Side-chain replacements in a minibinder against an Actinomycetota polyketide cyclase family protein

The binder covered a largely hydrophobic surface of the target, formed by a helix, the loop leading into it, and neighbouring strand and loop residues. The target was an Actinomycetota protein of the polyketide cyclase / dehydrase and lipid transport family, and the binder was a 65-residue design with three helices.

Target sequence: MVSTFSVVTRTGVPAERLFDASLSIDAHVASMARSGERAVGGVTSGAIALDETVTWRARHFGIRFTMTSRITSLDQPNRFVDEQVRGPFRSFHHEHAFAVDGAETVMVDTLTIASPVFGRLAERLVLVPYLRRLITERNRYLVESLSSNPGRGVA

Starting binder: MDPFEEIQRVLLRAIMNPGSISAEEVIDTFERVLSKLKDDEEFAEDYKMIKEEYELYKEYLKEQQ

Modelled complex:
């Protein structure tokens, strides 16, 4: 049993810049500074590439977790996929898509996840709301950072 | 604490840090929440979903023995 949801973000930031920032380990850490999230294994700085992994350590709701993700598909600057290879989910698949619509970029994050226990109840009550908020906050950070420094990538 | 927050916290602990919560704590929480929602027409759909997962979890625990 799995749950799928999307977060859509519209912005004037060019698609290529959002794509590059989304693969930046440094930008991810900066976007999650409030949780104390750190990259502790795999690619720990700079950009992550196809087939590479990163291991995250963070604390959310007072609970420490560790998750290792791998980039399993990459089509620059249009889309990429990261998937959990070790962590708290039964499965975790995150598609990042970037398209141009007139003067705007449409960034679509589609997450397909499965809870290790309690099936759809845990997904509906805990995992989906939690991940939707995290992705929304990350996307706000990326857009704001790139809008404030249009000639620079997000550090 | 409302019954949804209570069960959300337990579910989060069970998912993110299984060693931090016992099966007994999980069962007790489900039973309390189900008791609070029983016969409440406003939450009939939620009751049904929670009850289903509670029963599945009990089956899971029996298989662990």
């Amino acid at each position: 049993m799995v749950s799928t949801f999307s977060v859509v973000t519209r912005t004037g930031v060019p698609a290529e810049r959002l794509f590059d920032a989304s693969l930046s380990i440094d930008a991810h850490v900066a976007s999650m500074a409030r949780s104390g999230e750190r990259a502790v294994g795999g690619v720990t700085s700079g950009a992550i590439a196809l087939d590479e992994t990163v291991t995250w350590r963070a604390r959310h709701f007072g609970i420490r977790f560790t998750m290792t993700s791998r980039i399993t598909s990459l089509d620059q600057p249009n889309r990429f996929v990261d998937e959990q290879v070790r962590g708290p989910f039964r499965s975790f698949h995150h598609e990042h898509a970037f398209a141009v619509d007139g003067a705007e970029t449409v960034m679509v994050d589609t997450l397909t996840i499965a809870s290790p226990v309690f099936g759809r109840l845990a997904e509906r009550l805990v995992l989906v709301p939690y991940l939707r908020r995290l992705i929304t906050e990350r996307n706000r950070y990326l857009v704001e950072s790139l809008s404030s420094n249009p000639g620079r990538g997000v550090a | 604490m409302d019954p949804f927050e209570e069960i959300q916290r337990v579910l989060l602990r069970a998912i993110m840090n299984p060693g931090s919560i016992s099966a007994e704590e999980v069962i007790d929480t489900f039973e309390r929440v189900l008791s609070k929602l029983k016969d409440d027409e406003e939450f009939a759909e939620d009751y049904k979903m929670i009850k289903e997962e509670y029963e599945l979890y009990k089956e899971y625990l029996k298989e662990q023995q």

On the target, the helix presented L121, L125, V126 and L127 beside the charged R120 and R124, and the preceding loop supplied P116 and F118. Strand residues I63 and F65 formed a further patch with loop residues F61 and P88. All structures and outcomes here were computed, and none was confirmed by experiment.

Variant 1. I50->A, in binder helix 3, underperformed the starting design in silico. The isoleucine had rested against target L121, and with alanine the binder could not be placed reliably. Shortening the side chain probably removed hydrophobic support that this version of the binder needed. The starting sequence remained the working design.

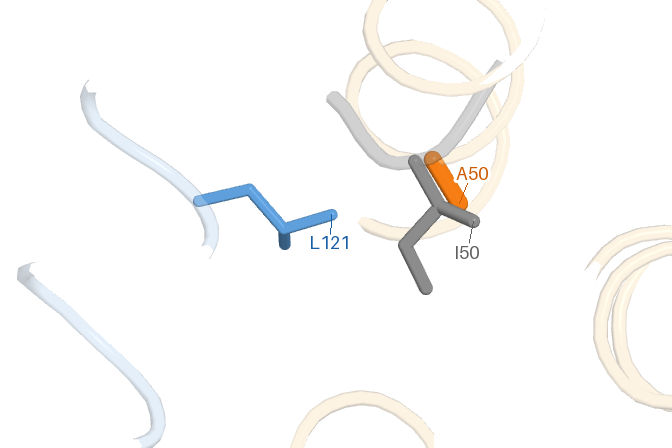
I50->A overlaid on the earlier pose near target L121, with the old side chain gray, the new one orange and the target's residues blue. These views use one predicted model apiece and draw its polar contacts as dashes; only those that persist from model to model count as bonds in the text.

Variant 2. With D46->V in helix 3, predicted affinity increased. Aspartate had formed a salt bridge with target R124, whereas valine only grazed target L125. A nonpolar side chain may have suited the edge of this leucine-rich surface well enough to outweigh the lost charge pair. The variant became the working design.

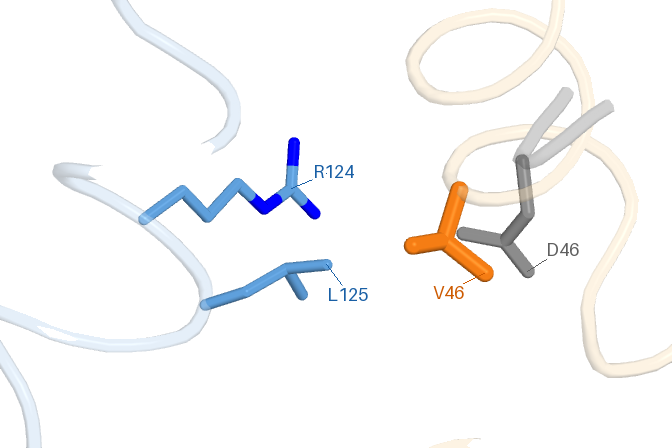
D46->V with target R124 and L125.

Variant 3. L12->Q, in helix 1, was predicted to be very harmful. Leucine had lain against target F61, I63 and V126, and the variant had no dependable binding mode. A polar amide was presumably a poor substitute at this oily patch, at least with the binder's other residues as they then stood. The replacement was dropped.

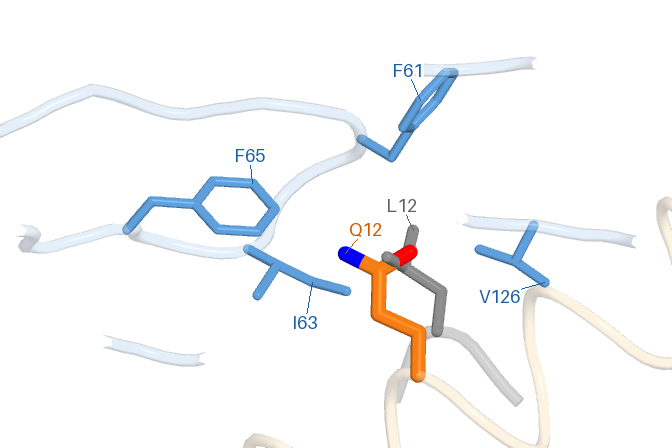
L12->Q overlaid on the earlier pose, with target F61, I63, F65 and V126.

Variant 4. Together, N17->D in the loop after helix 1 and L56->K in helix 3 greatly outperformed the working design in silico. Residue 17 brushed target I63 before and after, and residue 56 had no lasting target contact in either form. The contacts did not explain the gain, and neither replacement could be credited alone. Both were carried forward.

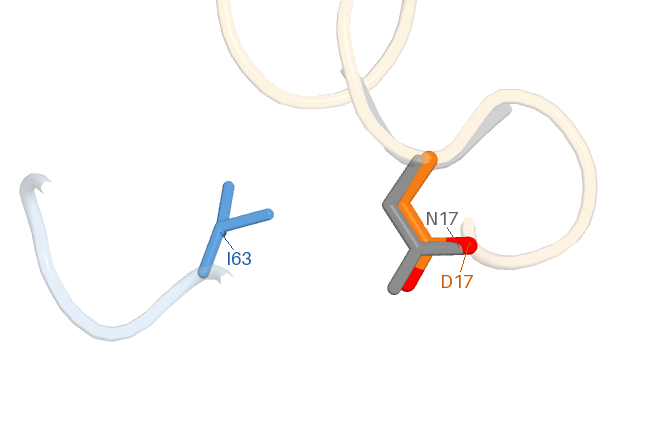
N17->D beside target I63.

Variant 5. A14->Y in helix 1 came with the reversions D17->N and K56->L, and predicted affinity decreased sharply. Alanine had lightly touched target V117 and F118, and the new complex was too uncertain to interpret. Tyrosine may have crowded that target loop, but undoing the previous gain could also account for the loss. None of the three was kept.

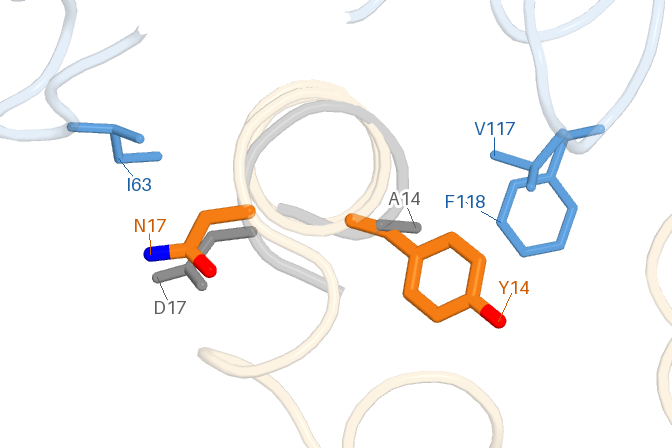
A14->Y and D17->N with target I63, V117 and F118.

Variant 6. E45->Q, in helix 3, underperformed by a wide margin in silico. Glutamate had made a salt bridge with target R124, while glutamine held no stable contact with the target. Because the two side chains are similar in size, the missing negative charge was the likely cause. The binder kept E45.

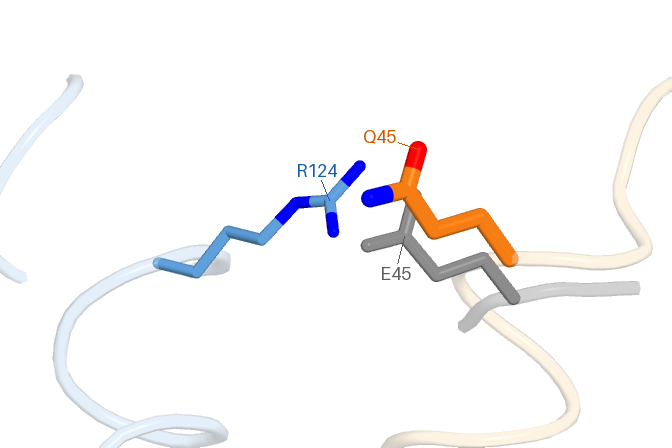
E45->Q with target R124.

Variant 7. The combination of L12->Q and M16->F in helix 1 with I50->A in helix 3 was predicted to be helpful. Methionine had contacted target I63, F65 and P88, and phenylalanine kept these while adding F61 and L127. Binder Q12 retained target F61 and V126 but lost I63, and binder A50 still met target L121. The broad aromatic ring may have compensated for two replacements that had been unfavorable singly in earlier designs, although M16->F was never tried alone. All three entered the working design.

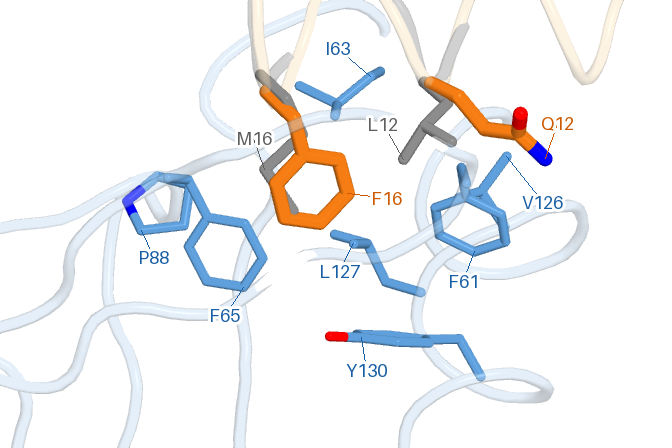
M16->F and L12->Q with target F61, I63, F65, P88, V126, L127 and Y130.

Variant 8. Q12->W, in helix 1, left predicted affinity about the same. Tryptophan kept glutamine's contacts with target F61 and V126 and also reached H60, I63 and Y130. Meanwhile, binder F16 lost touch with target F61 and I63, which suggested that the two large rings competed for one patch. The binder kept Q12.

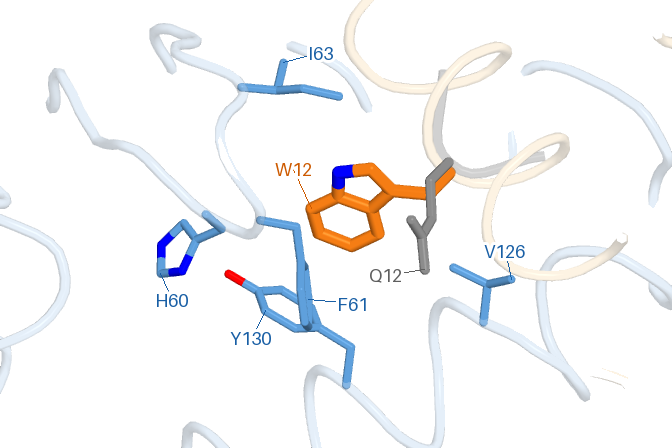
Q12->W with target H60, F61, I63, V126 and Y130.

Variant 9. Pairing F30->L in helix 2 with M49->V in helix 3 decreased predicted affinity. Residue 30 kept target L121 but lost F118. Methionine had covered target R120, L121 and R124, whereas valine only skimmed R124 and L125. Elsewhere, binder I15, I27 and E53 gained contacts with target A122, F118 and R124, respectively. However, binder E45 lost its salt bridge, and binder A50 and E53 parted from target L121 and F118. The smaller side chains seemed to shift the interface into a poorer fit, and both were discarded.

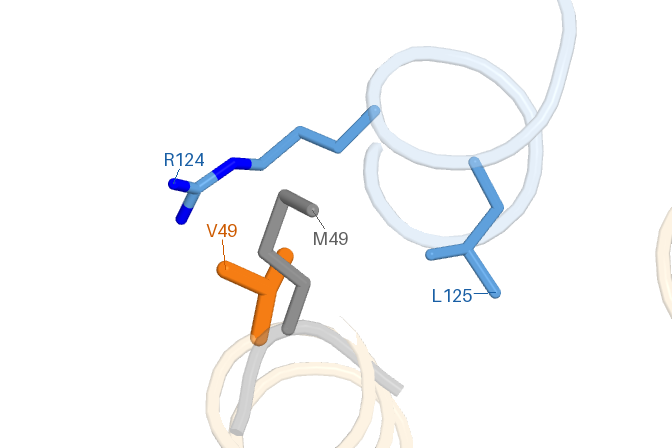
M49->V with target R124 and L125, the old binder overlaid on the new pose.

Variant 10. On its own, M49->Q in helix 3 was predicted to be strongly harmful. Methionine's contacts with target R120, L121 and R124 gave way to an uncertain placement of the binder. Its flexible, nonpolar chain probably suited the leucine and the hydrocarbon stems of the arginines better than an amide could. Binder M49 stayed.

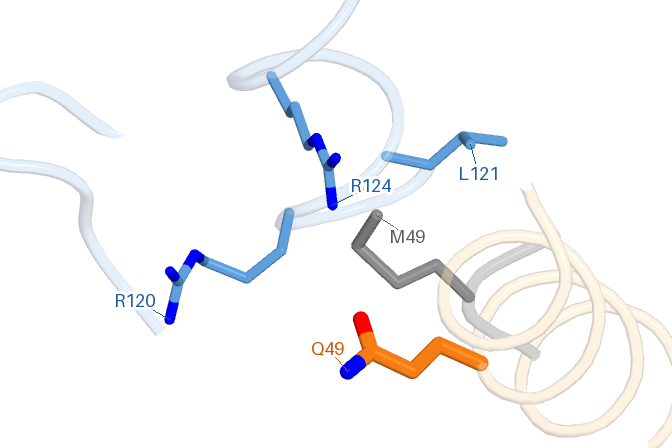
M49->Q overlaid on the earlier pose, with target R120, L121 and R124.

Variant 11. L11->F, in helix 1, was predicted to be harmless, with no clear gain. Leucine had nestled among target F118, L121, A122, L125 and V126. Phenylalanine kept all but L125, while binder A14 lost its contact with target F118. The site apparently accepted a larger hydrophobic group without profiting from it, and leucine was retained.

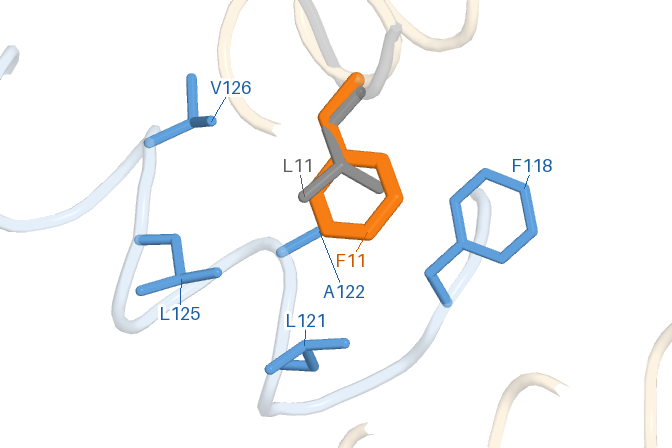
L11->F with target F118, L121, A122, L125 and V126.

Variant 12. When Q8->I in helix 1 was joined by V46->A in helix 3, predicted affinity decreased steeply. Glutamine had formed a hydrogen bond to the backbone of target L125, and valine had just reached target L121. No trustworthy complex emerged for the variant. Isoleucine's side chain cannot make that bond, a plausible cause, though the alanine may have contributed. Neither was adopted.

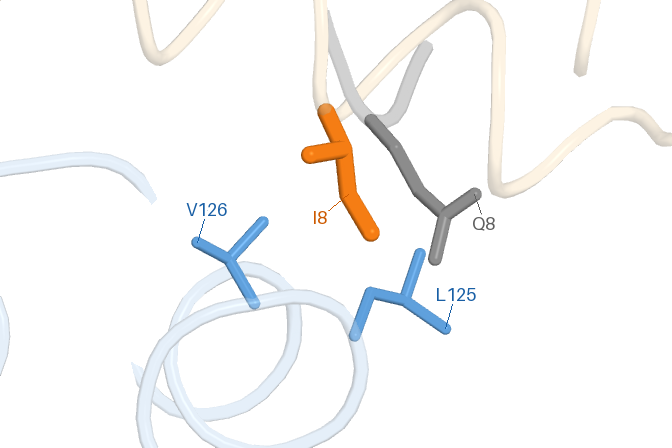
Q8->I overlaid on the earlier pose, with target L125 and V126.

Variant 13. I7->L and F16->I in helix 1, with V46->Y in helix 3, heavily underperformed in silico. Binder I7 and V46 had made only marginal contacts, while F16 had spanned target F61, I63, F65, P88 and L127. The variant's position on the target was unresolved. Losing the ring may have mattered, as may the added bulk at 46. The working design was unchanged.

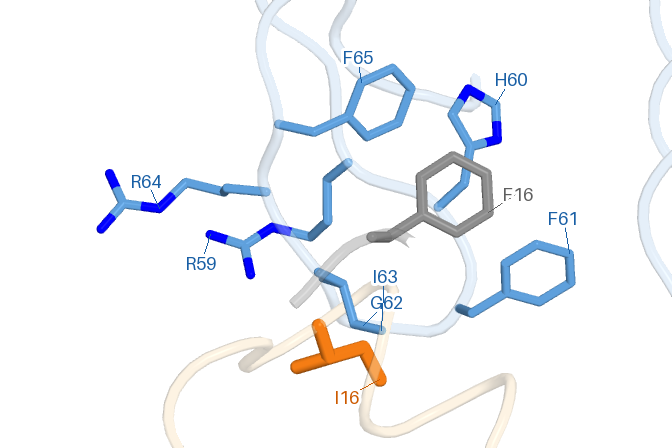
F16->I overlaid on the earlier pose, with target R59, H60, F61, G62, I63, R64 and F65.

Variant 14. L34->I, in helix 2, performed about as well as the working design in silico. Neither side chain made persistent contact with the target, so exchanging these similar hydrophobic residues probably left the interface undisturbed. Leucine stayed.

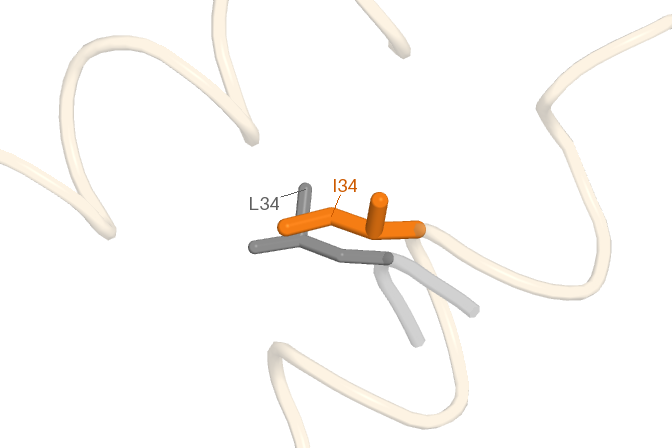
L34->I, with no target residue near enough to draw.

Variant 15. F16->E in helix 1, D17->N in the following loop and V46->D in helix 3 were together predicted to be very harmful. Binder F16 had covered the patch around target F65, D17 had leaned on target I63, and V46 had grazed target L121. The variant found no convincing placement. A carboxylate facing a hydrophobic patch was probably costly, but the other two replacements also reversed earlier accepted changes. All were rejected.

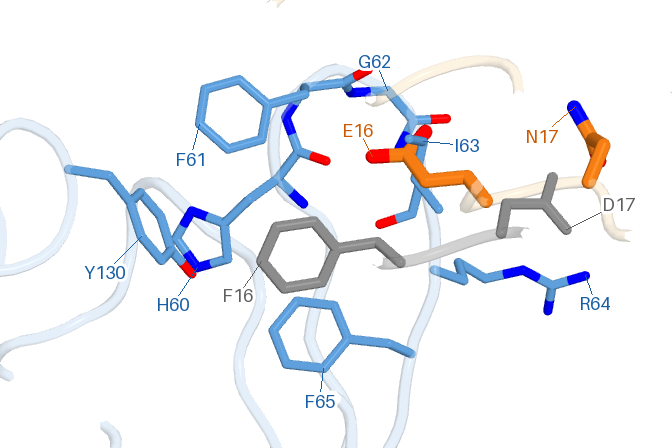
F16->E and D17->N overlaid on the earlier pose, with target H60, F61, G62, I63, R64, F65 and Y130.

Variant 16. V10->L, in helix 1, increased predicted affinity. Neither valine nor leucine consistently touched the target, so the contacts offered no explanation. Leucine favors helices more than the beta-branched valine does and may have steadied this one. The variant became the working design.

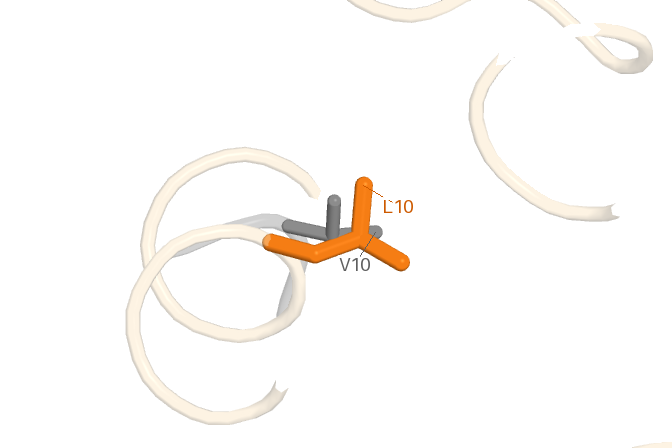
V10->L, with no target residue close enough to show.

Variant 17. F4->N and L11->R in helix 1, together with F30->Y in helix 2, underperformed severely in silico. Binder F4 had rested on target L125, L11 had sat between target F118 and the target helix, and F30 had met target F118 and L121. The new contacts could not be established. All three replacements added polarity at hydrophobic contacts, and burying arginine was perhaps the most costly, though it was not tested alone. None was kept.

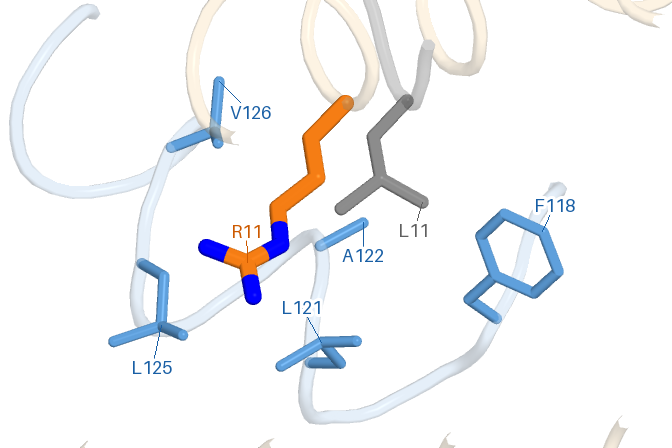
L11->R with target F118, L121, A122, L125 and V126.

The best design overall was variant 16, which greatly outperformed the starting binder in silico and had a confidently predicted interface. It carried V10->L, L12->Q, M16->F, N17->D, D46->V, I50->A and L56->K.

Final binder: MDPFEEIQRLLQRAIFDPGSISAEEVIDTFERVLSKLKDDEEFAEVYKMAKEEYEKYKEYLKEQQ

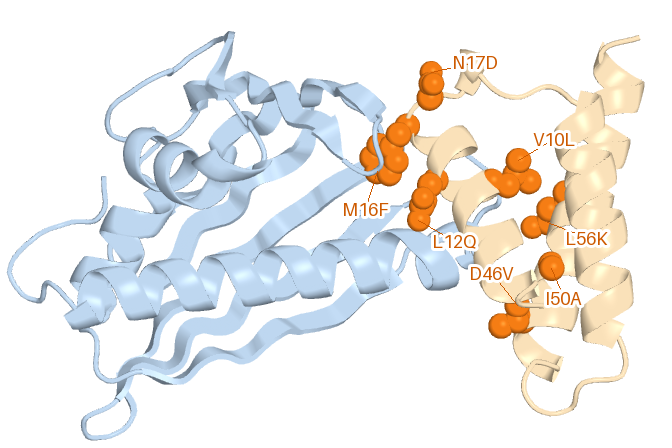
The final complex, with the target pale blue, the binder pale orange and the side chains that differ from the start as orange spheres.

For this target, the predictions favored a mainly hydrophobic binding face. Binder position 11 took leucine or phenylalanine against target F118 and the adjoining helix, while binder F30 and the long, nonpolar M49 helped cover target L121. An aromatic ring at binder position 16 spanned the patch around target I63 and F65, and Q12 and A50 were accepted only in its company. Two polar contacts appeared worth preserving: an acid at binder position 45 paired with target R124 and, less certainly, a hydrogen bond from binder Q8 to the backbone of target L125. The predictions also favored binder V46, L10 and the pair D17 and K56, despite their limited or absent target contact.

The changes to avoid, on these predictions, were neutralizing binder E45 or making position 49 polar and, judging from combined replacements, putting charge at 11 or 16 or shrinking 30 and 49 together. Added aromatic bulk at 11 or 12 brought no predicted benefit.